The target is a CdiI immunity protein domain-containing protein from Pseudonocardiaceae, and the sequence used here may cover just one domain of it. The binding site spans a helical surface and the loops beside it.

Target sequence: MTIEHPAELNAIIYALFSAPGLDREAAAGMVKSMLAGQYFLDRPAAYSRAIEQALAQPDPVTAALEPPFSETEVRKFLRLVHEELAKAKPWPATT

Starting design, an 86-residue minibinder: NPLTKKERKEVIEIIIKELDKLNEELKKEGAWEGENKSLIVVAMYETLFEILKELGVKNQEDKRIFFKVVSDKMIEYMAEVKRENQ

The two are predicted to dock like this:
């Protein structure tokens, strides 16, 4: 399965390399950065779609980049980010 | 094994030099004016990944430090681009 927004997914995964933890507070903080255009420079819709596609596929999201968390932990975190993004609707139409 | 303080400083200098060079190339290509700026983030971290692999950096705390260096530099580049476009 091919992710339509691979750069957006990778930007999220790379952010995990310096993260102290992957709880809901971290997810909410990441969404705040996405909405403010800090570090995450694309539209929130692109990140949301990248997450949806990553969670829908059976292939490990951590295989290529090997962040310092397990596949299970990263998938749970991506779900939290997706939920926090949904709470923040409506999203900006452009950056 | 963790890097010494001197070794860590030397690696940081290499990272910054390579990121500065990459950013100049990205400016020439118009990447900062493109529709998908996540490609810039990816390119900078791929550069870091290659440096760490080449230098054999394996310690997780050193890696976290170097990933933060890249994040801080990206924020600096983003601010620079905004000032240049005013």
């Amino acid at each position: 399965m091919t992710i339509e927004h691979p750069a957006e997914l990778n930007a999220i995964i790379y952010a995990l390399f310096s993260a102290p933890g992957l709880d809901r507070e971290a997810a909410a903080g990441m969404v705040k950065s996405m909405l403010a255009g800090q570090y995450f420079l694309d539209r929130p819709a692109a990140y949301s779609r990248a997450i949806e596609q990553a969670l829908a596929q059976p292939d490990p999201v951590t295989a290529a980049l090997e962040p310092p968390f397990s596949e299970t932990e990263v998938r749970k975190f991506l779900r939290l980010v997706h939920e926090e993004l949904a709470k923040a609707k409506p999203w900006p139409a452009t950056t | 094994n963790p890097l010494t303080k001197k070794e860590r400083k030397e690696v940081i200098e290499i990272i910054i030099k390579e990121l500065d060079k990459l950013n100049e190339e990205l400016k020439k290509e118009g990447a900062w004016e493109g529709e998908n700026k996540s490609l810039i983030v990816v390119a900078m971290y791929e550069t870091l990944f290659e440096i760490l692999k080449e230098l054999g950096v394996k310690n997780q705390e050193d890696k976290r430090i170097f990933f933060k260096v890249v994040s801080d530099k990206m924020i600096e580049y983003m601010a620079e681009v905004k000032r240049e476009n005013q």

The target's helical surface presents small alanines (A7 and A11), the acidic E8 and the aromatic Y14 and F17, while a neighboring loop carries Y39, L41 and D42. The binder meets this site mainly with its second and third helices. Each mutant below makes one edit to the parent sequence, meaning the best design up to that point, and is compared with it. All structures and effects on binding are computed estimates, and none has been tested by experiment.

Y45->F in the binder is expected to leave affinity for the target about intact. The tyrosine, on the second helix, rests against target Y14 and Y39, and phenylalanine keeps both partners. The two side chains differ only by a hydroxyl, so that group appears to add little here. With no clear gain, the parent sequence keeps Y45.

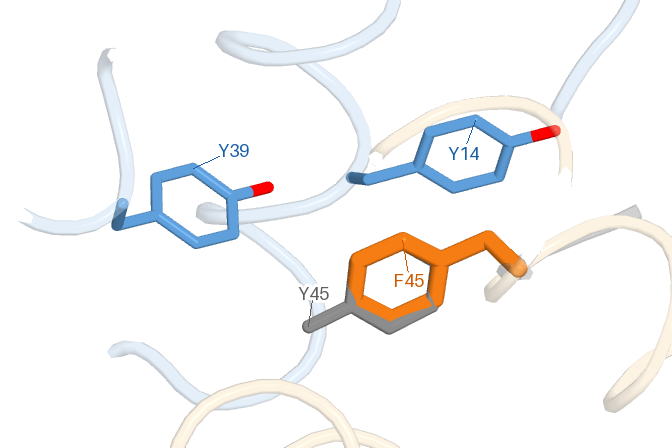
Binder edit Y45->F, with the old side chain in gray, the new one in orange, and target Y14 and Y39 in blue. In every panel, a dashed line is a polar contact in that particular model; a bond that most other predictions lack is treated as absent in the text.

The S38->A form of the binder is predicted to grip the target less tightly. On the second helix, the serine lies against target A7 and E8 and hydrogen bonds to target D42 and Y47, with a further bond from its backbone to D42. The alanine mutant cannot be placed reliably on the target. Alanine is similarly small but has no hydroxyl, which suggests that the side-chain hydrogen bonds help anchor the helix. S38 stays.

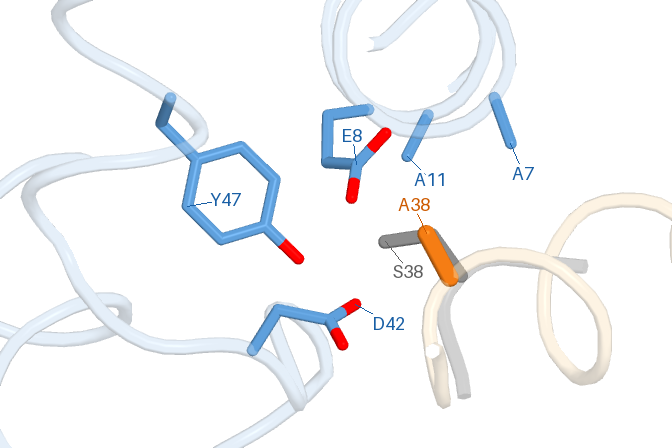
Binder edit S38->A, shown with target A7, E8, A11, D42 and Y47.

With R64->E, the binder is predicted to rank below the parent sequence. The arginine, on the third helix, only grazes target F17 and S18, and the mutant's bound position is uncertain. Such light contact does not explain the loss, although reversing the charge might disturb the local electrostatics. The edit is dropped.

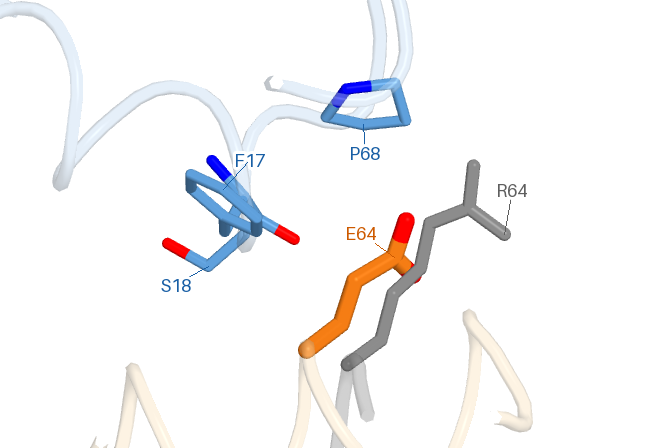
Binder edit R64->E near target F17, S18 and P68.

For Y45->R, the model expects binding to fall. The edit replaces the ring that meets target Y14 and Y39 with a flexible, charged chain, and no dependable complex emerges. Arginine probably fits these aromatic neighbors less well, and shielding its charge from water would carry a cost. The tyrosine remains.

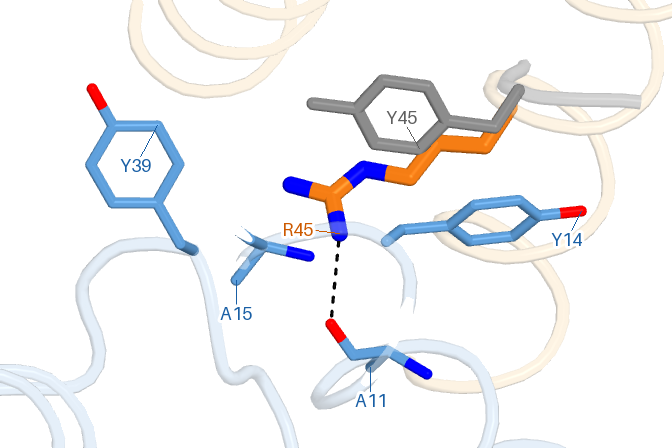
Binder edit Y45->R among target A11, Y14, A15 and Y39.

Y45->I in the binder is expected to lower affinity for the target sharply. The model cannot settle on a bound arrangement, so it is unclear whether any contact with target Y14 and Y39 survives. Isoleucine is hydrophobic, but it is shorter than tyrosine and branches close to the backbone. Taken with the phenylalanine and arginine results, this suggests that the position needs a flat aromatic face, which hydrophobicity alone cannot replace. Y45 is kept.

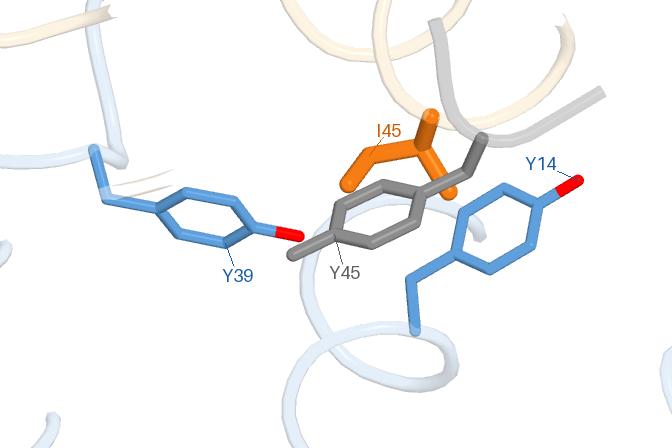
Binder edit Y45->I beside target Y14 and Y39.

The N36->L form of the binder is modeled as holding the target less tightly. This asparagine sits in the loop before the second helix, in faint contact with target A7, E8 and D42. With leucine, the binder has no well-defined placement. A nonpolar side chain may be a poor neighbor for two acidic groups, and the edit is set aside.

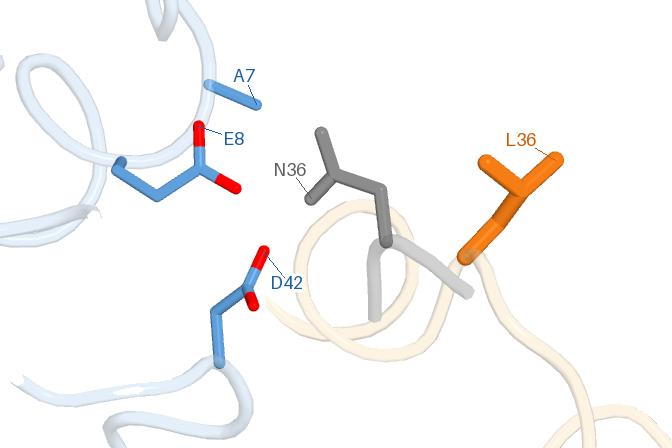
Binder edit N36->L with target A7, E8 and D42.

With F67->G, the binder is expected to rank far below the parent sequence. The phenylalanine extends from the third helix to press against target Y14 and F17, whereas the glycine mutant yields no trustworthy complex. Removing the side chain presumably leaves that aromatic patch uncovered, and glycine may also loosen the helix. F67 is retained.

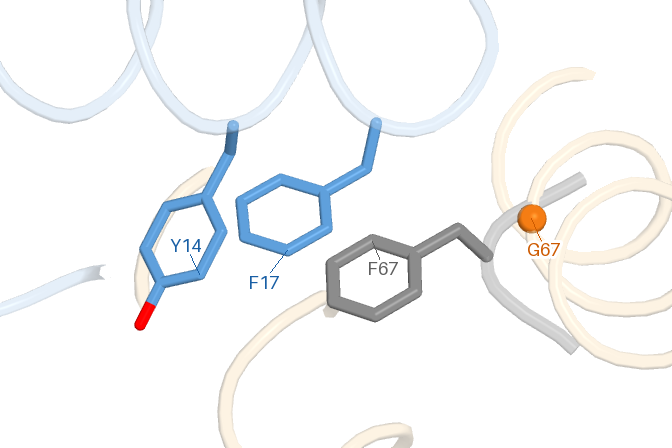
Binder edit F67->G facing target Y14 and F17.

For N36->K, the model expects binding to weaken. Asparagine only brushes target A7, E8 and D42, and although lysine could in principle pair with either acid, its contacts cannot be established. Since both leucine and lysine fare worse, the compact asparagine may matter for the shape of the binder's own loop. It stays in place.

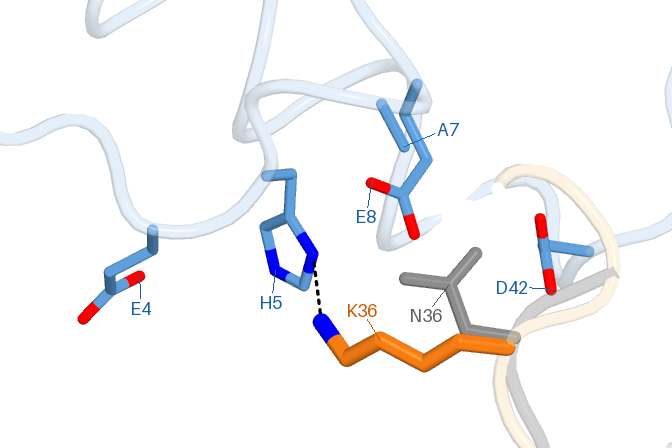
Binder edit N36->K, shown with target E4, H5, A7, E8 and D42.

S71->V in the binder is expected to lower affinity for the target. The serine, on the third helix, makes only glancing contact with target Y39, and the valine mutant's position on the target is unresolved. The contacts offer no clear cause, though a branched side chain might crowd the tyrosine. The parent sequence keeps S71.

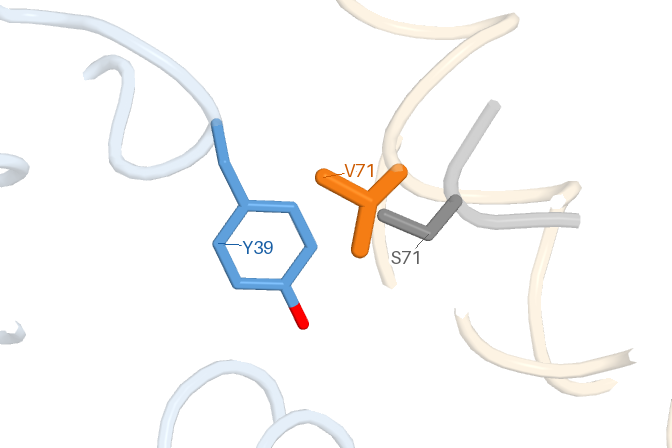
Binder edit S71->V next to target Y39.

The F67->N form of the binder has a weaker predicted grip on the target. It gives up the ring that lies against target Y14 and F17, and the resulting complex is too uncertain to interpret. As with glycine, the likely problem is lost hydrophobic surface, which a small polar amide cannot supply. The edit is not carried forward.

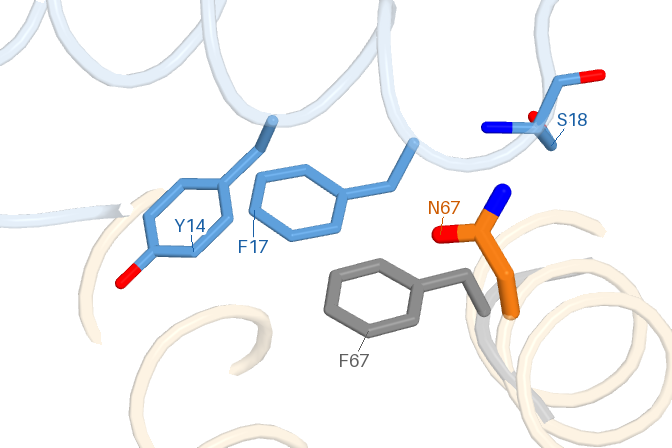
Binder edit F67->N, overlaid on the parent's pose, with target Y14, F17 and S18.

With E35->H, the binder is predicted to place below the parent sequence. The glutamate lies in the loop before the second helix and scarcely reaches target D42, while the histidine mutant has no reliable bound structure. The contacts leave this result unexplained, and E35 remains.

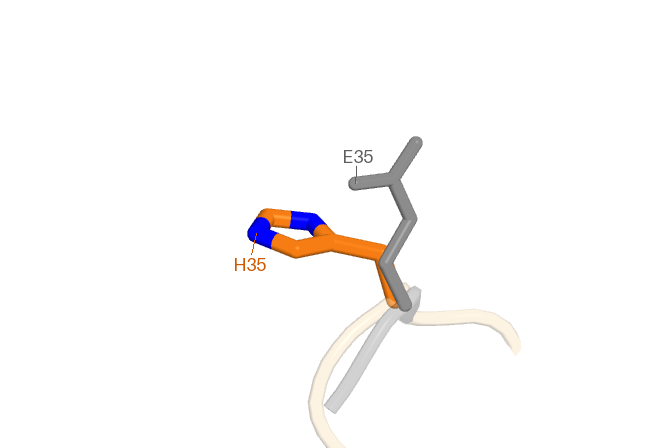
Binder edit E35->H, with no target residue close enough to be drawn.

For M78->N, the model expects binding to rise substantially. The methionine, on the third helix, leans on target L41. Asparagine keeps that contact and adds hydrogen bonds to the backbone of target G37 and Q38, while binder I75 now settles against target Q38 and Y39. Loops often leave backbone groups free to accept or donate hydrogen bonds, so a compact polar residue plausibly suits this spot better than a long nonpolar one. This mutant becomes the parent sequence.

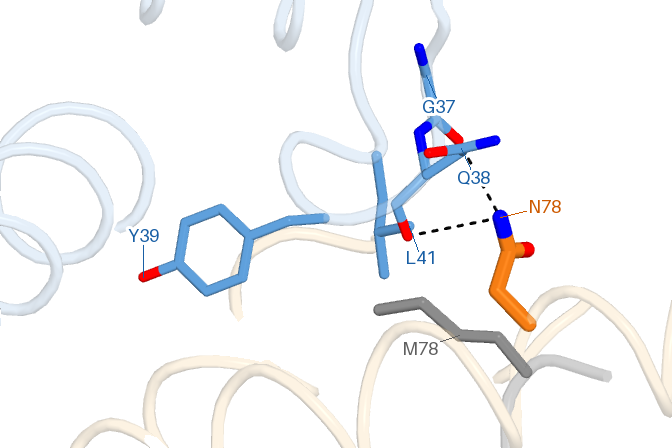
Binder edit M78->N alongside target G37, Q38, Y39 and L41.

F49->V in the binder is expected to raise affinity for the target. The phenylalanine, on the second helix, sits against target Y14 and F17, whereas valine only skims Y14. Reduced contact does not in itself explain a gain. One possibility is that the smaller residue relieves crowding where binder Y45 and F67 also meet the target's rings. V49 joins N78 in the parent sequence.

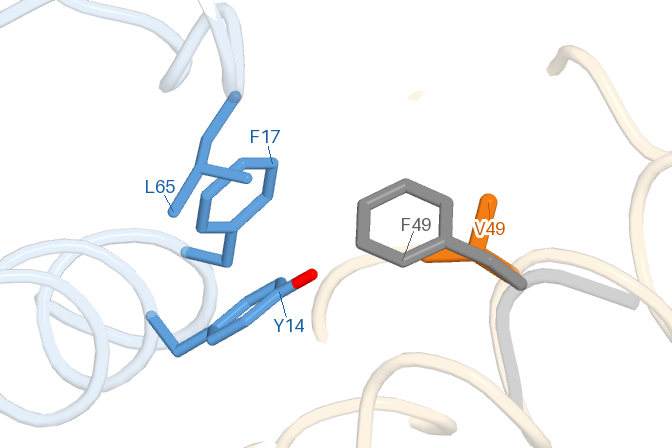
Binder edit F49->V with target Y14, F17 and L65.

The F67->N form of this updated binder is predicted to grip the target far less tightly. Phenylalanine engages both target Y14 and F17, but asparagine retains only F17. The same edit has now lost ground in two backgrounds, which supports a need for a large nonpolar side chain here. The penalty may be greater this time because binder position 49 no longer offers another ring to cover the patch. F67 stays.

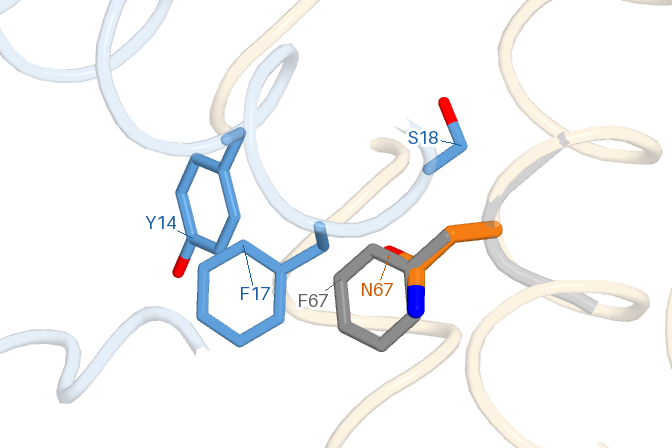
Binder edit F67->N beside target Y14, F17 and S18.

With N78->H, the binder is expected to rank alongside the parent sequence. Histidine still meets target L41 but lacks the hydrogen bonds to the backbone of target G37 and Q38. Binder I75 also loses its hold on target Q38 and Y39, while binder M74 gains contact with that tyrosine. Those hydrogen bonds therefore seem replaceable: the shifted packing may compensate, or what counts may be a polar side chain less extended than methionine. The parent sequence keeps N78.

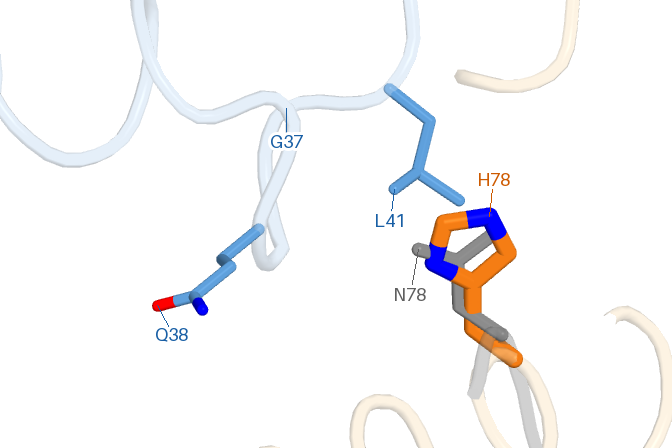
Binder edit N78->H near target G37, Q38 and L41.

For M74->I, the model expects binding to strengthen. In the parent sequence, this third-helix methionine has only marginal contact with target Q38, Y39 and L41, whereas isoleucine sits firmly against Y39. A branched side chain with fewer rotatable bonds may give the ring a steadier hydrophobic surface and lose less freedom on binding. I74 is carried forward with V49 and N78.

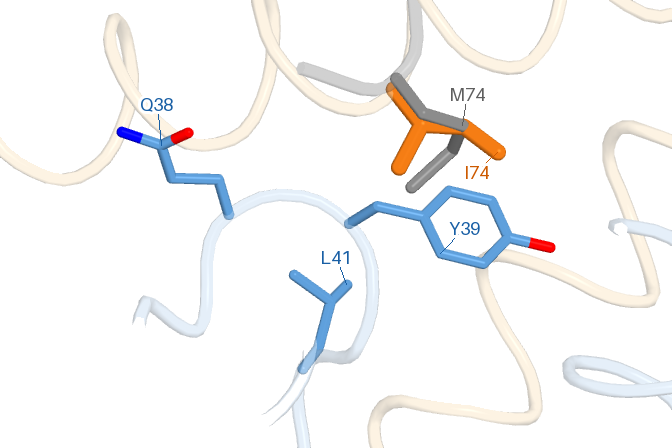
Binder edit M74->I, shown with target Q38, Y39 and L41.

I75->K in the binder is expected to leave affinity for the target essentially unchanged. From the third helix, both side chains lie along target Q38 and Y39. The hydrocarbon part of lysine can probably stand in for isoleucine while its charged tip stays in water. The parent sequence retains I75.

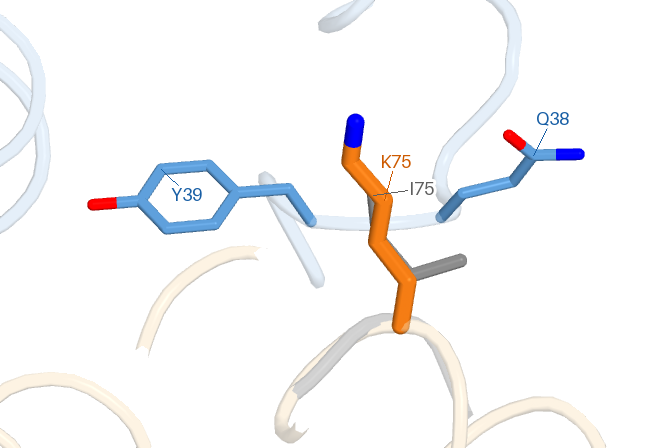
Binder edit I75->K against target Q38 and Y39.

The best design of the series combines F49->V, M74->I and M78->N. It is predicted to bind far better than the starting design, and its interface is modeled with confidence.

Final sequence: NPLTKKERKEVIEIIIKELDKLNEELKKEGAWEGENKSLIVVAMYETLVEILKELGVKNQEDKRIFFKVVSDKIIEYNAEVKRENQ

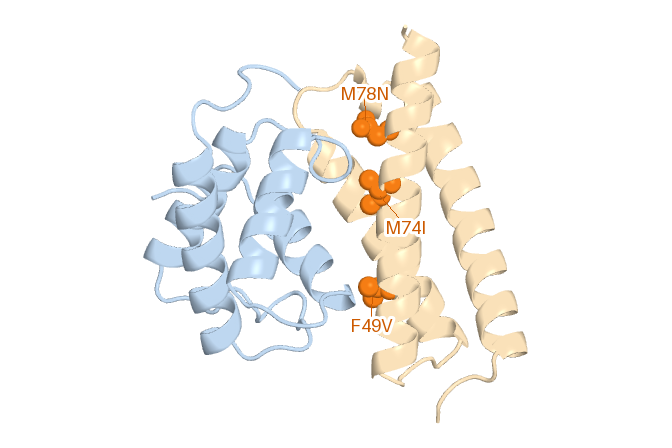
The whole final complex, with the target in pale blue, the binder in pale orange, and the side chains that differ from the start as orange spheres.

Against this target, the predictions favor a binder that meets the aromatic surface with well-placed rings. Binder position 45 takes tyrosine or phenylalanine against target Y14 and Y39, and position 67 does best with phenylalanine against target Y14 and F17. More aromatic bulk is not always preferred, since valine outranks phenylalanine at binder position 49. The second helix also needs the hydrogen bonds that S38 appears to supply to target D42 and Y47. Around it, binder W32, K37, L39, V41 and V42 contribute modeled contacts, although no mutant tests them.

Along the target loop from G37 to L41, the predictions favor isoleucine at binder position 74 and a polar asparagine or histidine at 78, in both cases over methionine, while position 75 accepts isoleucine or lysine. They argue against removing the rings at binder positions 45 and 67 or the hydroxyl at 38, reversing the charge at 64, or putting valine at 71. They also favor keeping binder E35 and N36, where even light contact with the target does not make a residue free to change.